# Designing a minibinder against a bacterial TNase-like domain-containing protein

Target sequence: MMLSYTYKAKVLRVVDGDTIDLEIDLGFRQFGKHRCRLHGIDTPETYGVKKDSVEYKAGWAAKDAVLKWLDQWALIEGEVGRCWEVLIRSHDGGYPRAGKYGRWIVEVYPYIQSDPKKKLSRKEVLNDNRSLNDYLVEAGHAVRKEY

Starting binder sequence: SVLEDFLEEQDEDVRERFEDIAEDIIESYQEGKLSYGLVNYLLDFVPLELEDKVEVVRELLEEYGVEISEEVLEKIAEDYKEMMEIQ

Predicted complex (target, then binder):
Amino acid sequence: MMLSYTYKAKVLRVVDGDTIDLEIDLGFRQFGKHRCRLHGIDTPETYGVKKDSVEYKAGWAAKDAVLKWLDQWALIEGEVGRCWEVLIRSHDGGYPRAGKYGRWIVEVYPYIQSDPKKKLSRKEVLNDNRSLNDYLVEAGHAVRKEY
Amino acid sequence: SVLEDFLEEQDEDVRERFEDIAEDIIESYQEGKLSYGLVNYLLDFVPLELEDKVEVVRELLEEYGVEISEEVLEKIAEDYKEMMEIQ
């Protein structure tokens, strides 16, 4: 039986197309900062490759697509810190499958608010929205991959 | 300036990409928002030490008329540094 949990998170940094840094709301006023891997997909690398290579350019295109995807869901509340909240669904929380990296493996969903005072149910988000993971494959930035 | 020195050292592809990102930031700012992720994206483009990265990004944002509080920028830089140290 595979454990899967849903968390609200703030995006801190897009590392590359399939890796993002999140501040995850763990409940009980506890927050964790984790480098997270997008479940089931692979994007081209931007690290350790030549800047004029096809792979480098494709990797930055995937990274840019993630940033634009996140920004389209931004809330207009003035200051920077609330524009990029997402809902994530974890797969096997990183133990013991994380190995030496300790990375969470996640699916990322938009945190949609038509009314900023309205709380979104997790079921509504998960059932009614395409994940970032699926978007990247459908847009041609990622390929499906088993880990 | 730090910004001018940085831009003179970059090839055309990097400068064009930097300008595209800056246009997105201006658009977001005109809509009354500024994306945390776009600031981090700019930090990734600047291949300098963190303090110099932050200065280049601050100058760029100011050039495009984007005002960001020092508190917010410092928090972004702290989070960036912390996450770089994990990997």

All structures and binding changes here come from a model's predictions of each interface, not from measurements.

## Variant 1

Problem: Consider p.Met83Leu. The binder's helix 5 methionine rests against target Leu12, Asp21 and Lys33, and its backbone hydrogen-bonds to target Arg35. Does the substitution raise, lower, or preserve predicted binding?

Solution: It raises it, and Leu83 is kept. The pose shifts, and leucine meets target Leu12 and Arg13. A compact, branched hydrophobe may suit this strand, though new salt bridges elsewhere could contribute.

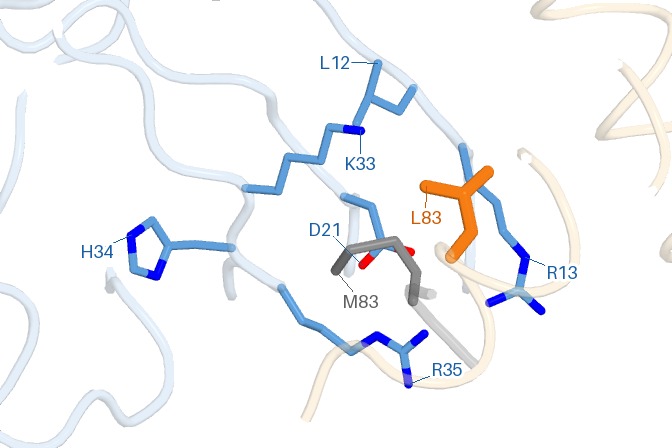
p.Met83Leu near target Leu12, Arg13 and Asp21, with the old side chain gray, the new orange and target residues blue. In every panel, a dashed line is a polar contact in that particular model; the text counts only contacts that most of the models share.

## Variant 2

Problem: Binder Lys33 pairs with target Glu77, while helix 3's Tyr41 lies against target Trp60, Lys63 and Leu67 and hydrogen-bonds to Asp64. Do p.Lys33Leu and p.Tyr41His make the modelled association less stable?

Solution: Yes, far less stable, with no reliable pose. Leucine cannot form the salt bridge, and histidine may be too small to cover the target helix.

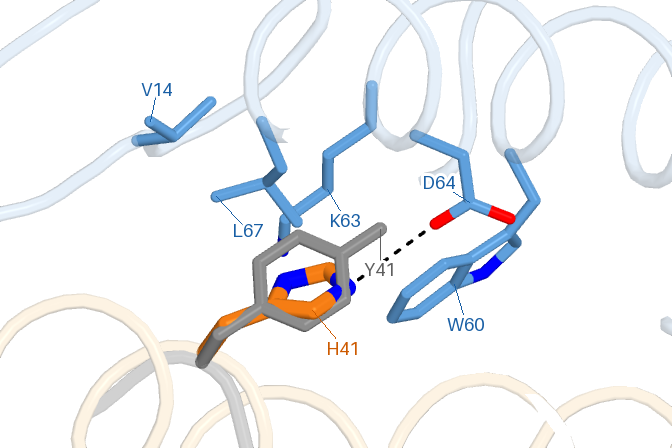
p.Tyr41His near target Trp60, Lys63, Asp64 and Leu67.

## Variant 3

Problem: Binder Glu31 and the Leu34 backbone bond with target Arg82, Leu38 contacts target Leu67 and Trp84, and Tyr80 grazes target Arg13. Do p.Glu31Leu, p.Leu34Arg, p.Leu38Ile and p.Tyr80Ile bring stronger predicted binding than the best design so far?

Solution: No, it weakens greatly, and the binder's placement is uncertain. Removing an acid and adding a positive charge near target Arg82 may be responsible.

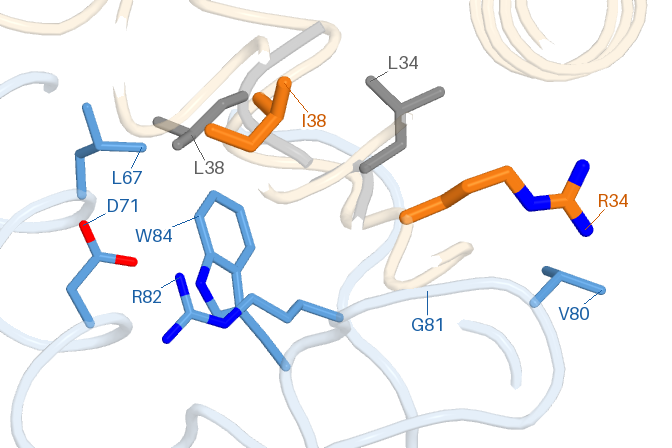
p.Leu34Arg and p.Leu38Ile, overlaid on the earlier pose near target Leu67, Arg82 and Trp84.

## Variant 4

Problem: Consider p.Tyr36Gln and p.Ile86Met. Binder Tyr36 brushes target Arg82, and Ile86, in the tail, rests on target Asp21, His34 and Arg35. Does the pair raise, lower, or preserve predicted binding?

Solution: It raises it greatly, and both are carried forward. Gln36 only skims target Leu12, while Met86 contacts target His34 and Arg35 and adds a backbone hydrogen bond to the latter. Flexible methionine may let the tail settle along this strand, but neither substitution is tested alone.

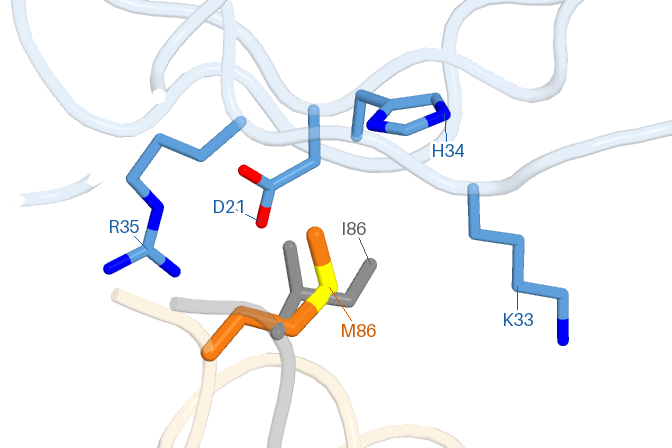
p.Ile86Met near target Asp21, His34 and Arg35.

## Variant 5

Problem: Phe45, on the binder's helix 3, leans on target Trp60. Does p.Phe45Leu make the modelled association less stable?

Solution: Yes, it becomes less stable. Leucine still reaches the tryptophan, but probably matches its flat face less well than a phenyl ring does.

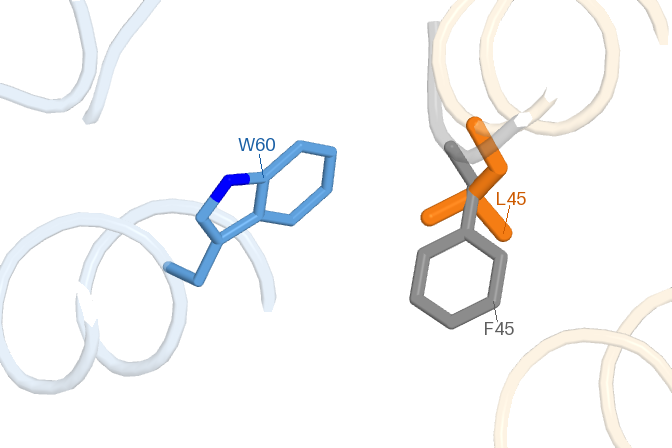
p.Phe45Leu beside target Trp60.

## Variant 6

Problem: The binder's loop residue Lys33 now lies against target Val80. Does p.Lys33Tyr bring stronger predicted binding than the best design so far?

Solution: No, it weakens sharply. Tyrosine moves to target Arg82, which binder Ser28 no longer contacts. Aromatic rings often pair well with arginine, so the contacts hardly explain this loss.

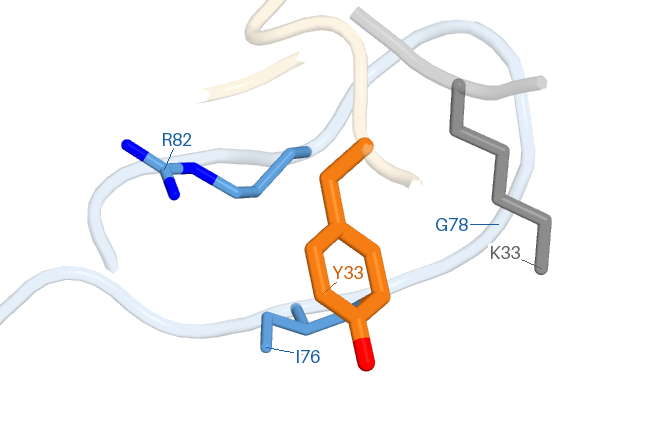
p.Lys33Tyr near target Ile76, Gly78 and Arg82, with the old binder overlaid on the new pose.

## Variant 7

Problem: Consider p.Pro47Gln and p.Glu82Trp. The binder's loop proline grazes target Lys51, and helix 5's Glu82 forms a salt bridge with target Lys33. Does the pair raise, lower, or preserve predicted binding?

Solution: It lowers it greatly. Gln47 hydrogen-bonds to target Lys51 and Tyr56, and Trp82 rests on target Lys33. These gains may not repay the lost charge pair and proline's rigidity.

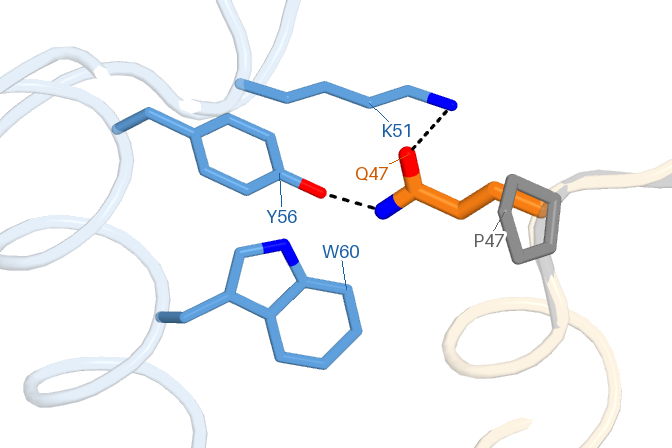
p.Pro47Gln near target Lys51, Tyr56 and Trp60.

## Variant 8

Problem: Ser35, in a binder loop, just reaches target Arg82. Does p.Ser35Asn make the modelled association less stable?

Solution: No, stability is about the same, and the substitution is not adopted here. Asparagine contacts target Arg82 and Trp84, and salt bridges return elsewhere, but binder Tyr41 loses its hydrogen bond to target Asp64. Gains and losses may cancel.

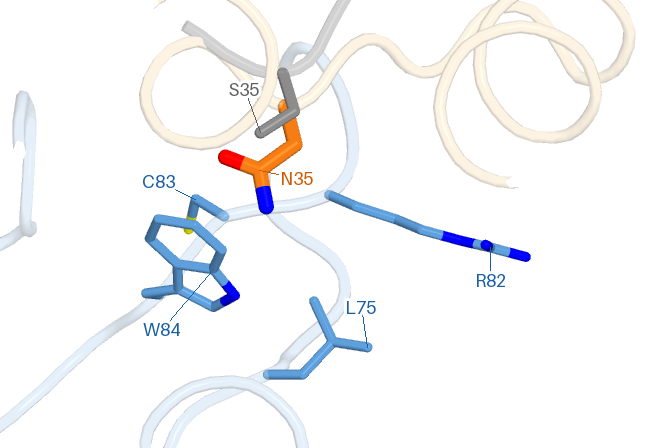
p.Ser35Asn near target Arg82 and Trp84.

## Variant 9

Problem: Binder Gly37 skims target Val11, Leu12 and Trp84, and Pro47 skims target Lys51. Binder Leu83 rests on target Leu12, Arg13 and Asp21, while Gln87 meets target Tyr101 and Arg103. Do p.Gly37Ala, p.Pro47Ser, p.Leu83Lys and p.Gln87His bring stronger predicted binding?

Solution: No, it weakens greatly, leaving no dependable pose. Lys83 is one suspect, placing a positive charge by the target's leucine and arginines.

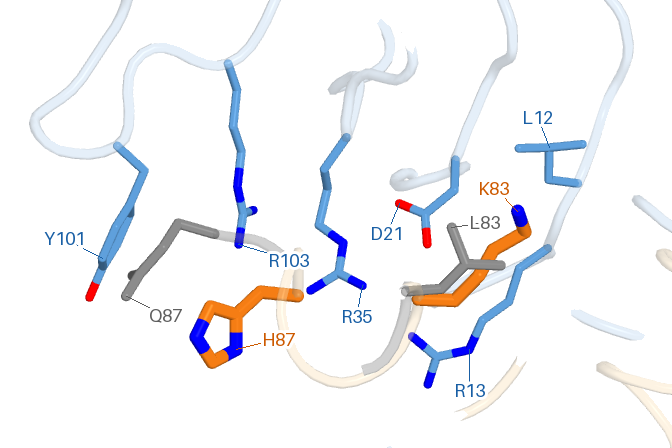
p.Leu83Lys and p.Gln87His, overlaid on the earlier pose near target Leu12, Arg13, Arg35 and Tyr101.

## Variant 10

Problem: Consider p.Gly37Pro and p.Asn40Gln in helix 3. Binder Gly37 lightly touches target Val11, Leu12 and Trp84, while Asn40 contacts target Arg13 and hydrogen-bonds to the Leu12 backbone. Does the pair raise, lower, or preserve predicted binding?

Solution: It lowers it greatly, and the pose shifts. Proline settles on target Val11 and Trp84, but Gln40 loses the hydrogen bond, perhaps because its extra carbon misplaces the amide.

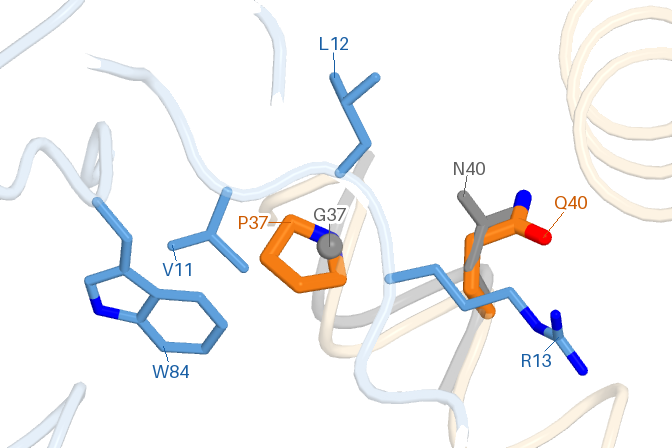
p.Gly37Pro and p.Asn40Gln near target Val11, Leu12, Arg13 and Trp84.

## Variant 11

Problem: Binder Glu19 has no consistent partner, Lys33 contacts target Val80, Ser35 grazes target Arg82, and Gly37 skims target Val11, Leu12 and Trp84. Do p.Glu19Leu, p.Lys33Tyr, p.Ser35Asn and p.Gly37Pro make the modelled association less stable?

Solution: No, it becomes more stable, and all four are kept. Leu19 still lacks a steady partner, Tyr33 meets target Arg82, and Asn35 brushes target Trp84. Pro37 fits against target Val11 and Trp84, this time with binder Asn40 intact. Proline may stiffen the start of helix 3, but credit cannot be assigned. Tyr33, costly alone, evidently depends on context.

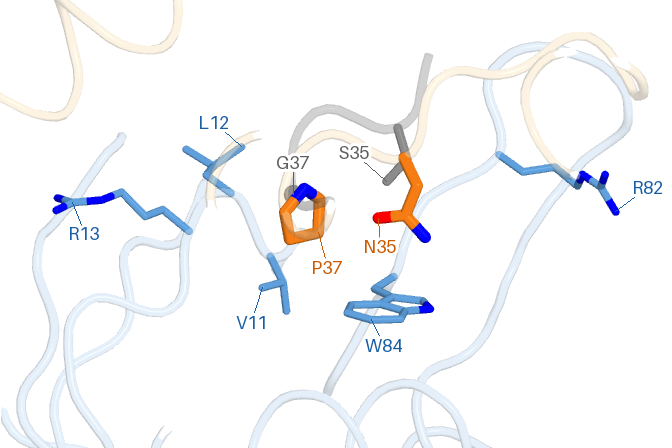
p.Gly37Pro and p.Ser35Asn near target Val11, Arg82 and Trp84.

## Variant 12

Problem: On the binder's helix 3, Gln36 grazes target Leu12 and Asp44 forms a salt bridge with target Arg13. Do p.Gln36Asn and p.Asp44Glu bring stronger predicted binding than the best design so far?

Solution: No, it weakens greatly, and no convincing pose emerges. Charge is conserved, so side-chain length may matter, perhaps for the salt bridge's geometry.

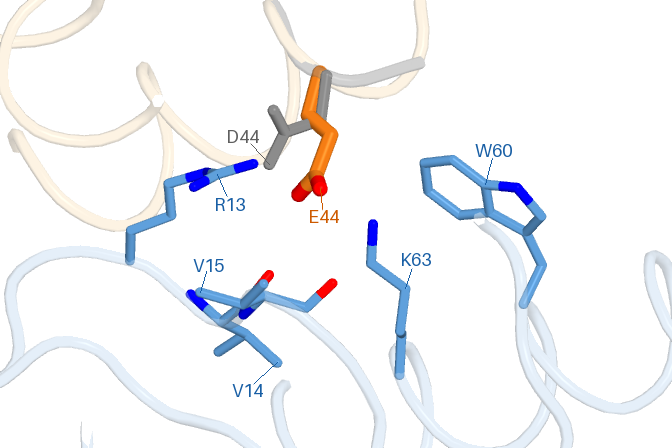
p.Asp44Glu, overlaid on the earlier pose near target Arg13, Trp60 and Lys63.

## Variant 13

Problem: Consider p.Glu31Met, p.Gln36Asn, p.Phe45Trp and p.Met86Tyr. Binder Glu31 pairs with target Arg82, Gln36 grazes target Leu12, Phe45 contacts target Trp60, and Met86 spans target Asp21 and Lys33 through Arg35. Does the set raise, lower, or preserve predicted binding?

Solution: It lowers it. Asn36 and Trp45 keep the same partners, but Met31 forfeits the salt bridge and Tyr86 loses target His34, either of which could matter. That a pose survives with Asn36 casts suspicion on Glu44 in variant 12.

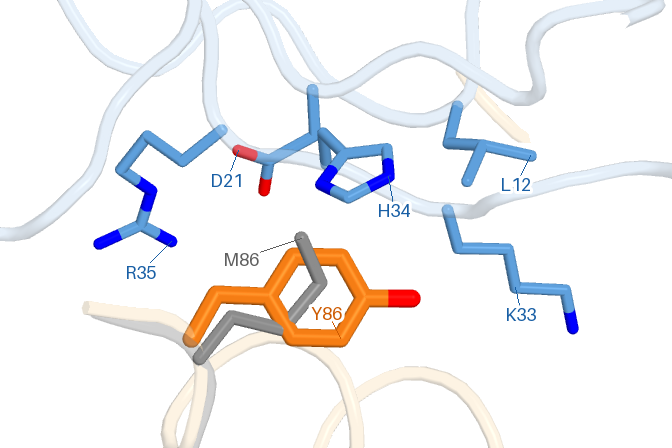
p.Met86Tyr near target Asp21, Lys33, His34 and Arg35.

## Variant 14

Problem: Binder Asn40 bonds to the target's Leu12 backbone, and Tyr41 covers target Trp60, Lys63, Asp64 and Leu67. Binder Asp44 and Glu82 pair with target Arg13 and Lys33, respectively. Do p.Asn40Pro, p.Tyr41Gly, p.Asp44Asn and p.Glu82Gln make the modelled association less stable?

Solution: Yes, far less stable, with no trustworthy placement. Both acids and the ring are removed, and proline beside glycine probably disrupts helix 3.

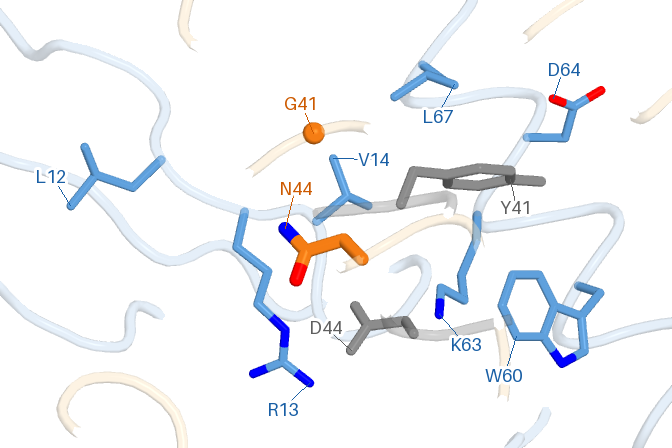
p.Asp44Asn and p.Tyr41Gly, overlaid on the earlier pose near target Arg13, Trp60 and Asp64.

## Variant 15

Problem: Binder Tyr33 contacts target Arg82, Asn40 bonds to the target's Leu12 backbone, and Leu83 and Met84 both rest on target Arg13. Do p.Tyr33Gly, p.Asn40Glu, p.Leu83Trp and p.Met84Lys bring stronger predicted binding?

Solution: No, it weakens greatly, and the pose is unresolved. Glutamate lacks asparagine's hydrogen-bond donor, tryptophan may crowd the strand, and lysine may repel target Arg13.

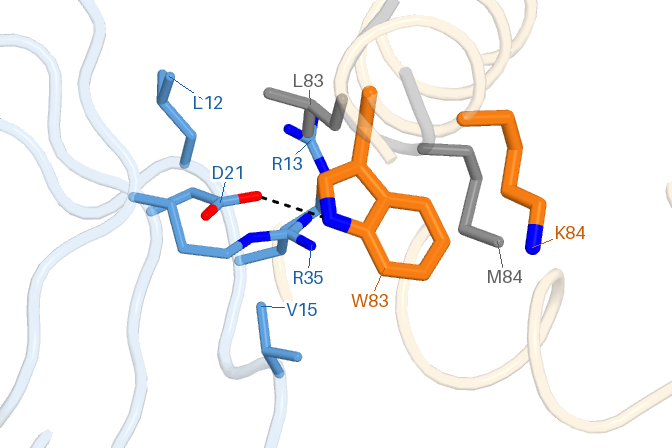
p.Leu83Trp and p.Met84Lys near target Leu12, Arg13 and Asp21.

## Variant 16

Problem: Consider p.Ile21Met, p.Glu31Ala, p.Asp44Pro and p.Glu82Asp. Binder Ile21 contacts target Leu67, while the three acids pair with target Arg82, Arg13 and Lys33, respectively. Does the set raise, lower, or preserve predicted binding?

Solution: It lowers it greatly, and the model cannot place the binder reliably. Two acids vanish, the third shortens, and proline may distort helix 3.

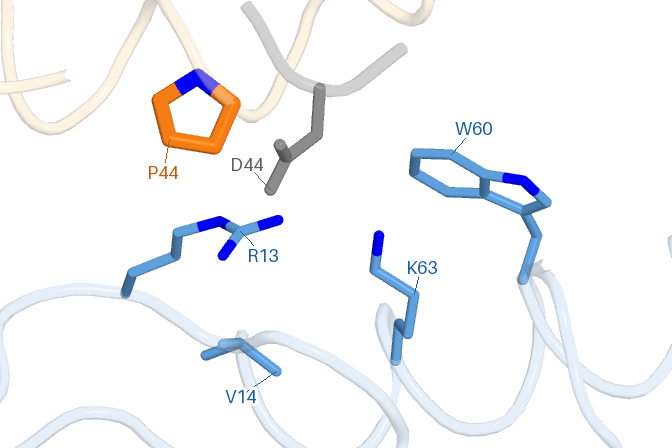
p.Asp44Pro, overlaid on the earlier pose near target Arg13, Trp60 and Lys63.

## Variant 17

Problem: The binder's terminal Gln87 makes a backbone hydrogen bond with target Arg103. Does p.Gln87Trp make the modelled association less stable?

Solution: Yes, far less stable. Tryptophan rests on target Tyr101, but the hydrogen bond disappears, as does binder Leu83's contact with target Asp21. The bulky ring may pull the tail out of position.

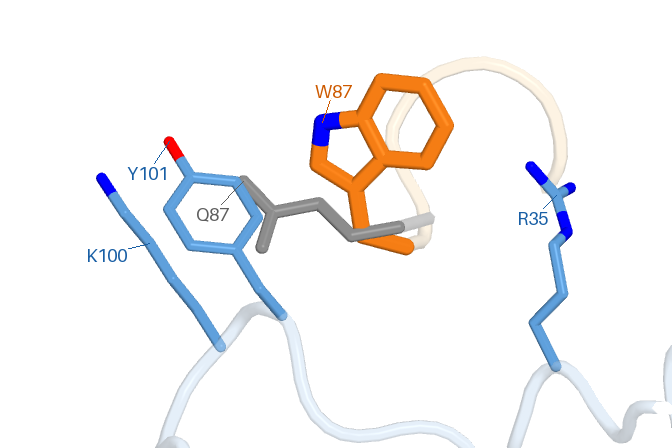
p.Gln87Trp near target Arg35, Lys100 and Tyr101.

## What the target wants

The best design overall is variant 11, predicted to bind far better than the start. It carries p.Glu19Leu, p.Lys33Tyr, p.Ser35Asn, p.Tyr36Gln, p.Gly37Pro, p.Met83Leu and p.Ile86Met.

Final binder sequence: SVLEDFLEEQDEDVRERFLDIAEDIIESYQEGYLNQPLVNYLLDFVPLELEDKVEVVRELLEEYGVEISEEVLEKIAEDYKELMEMQ

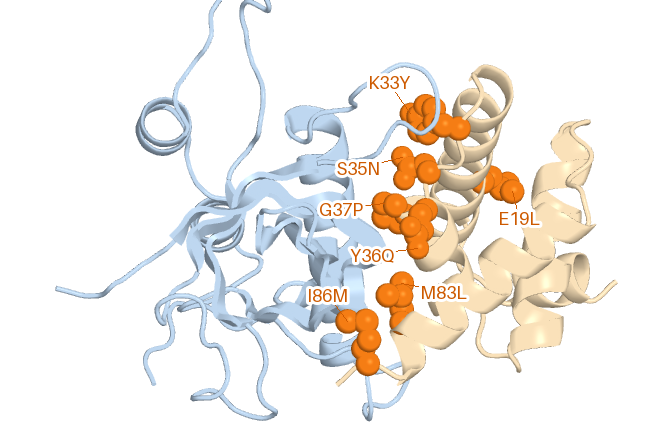
The final complex, target pale blue and binder pale orange, with side chains that differ from the start as orange spheres.

On the binder's helix 3, the predictions favor Pro37 and Leu38 against target Trp84, Asn40 bonded to the target's Leu12 backbone, and aromatic Tyr41 and Phe45 against the helix bearing target Trp60. Near the C-terminus, they favor medium-sized hydrophobes, Leu83 and Met86, along the target's strands, followed by polar Gln87. Binder acids at 31, 44 and 82 complement target Arg82, Arg13 and Lys33.

The predictions disfavor removing those acids, adding positive charge near the target's arginines, lengthening binder residues 40 or 44, shrinking the rings at 41 or 45, and placing tryptophan at 82, 83 or 87. Much of this advice rests on combined substitutions, so individual contributions remain uncertain.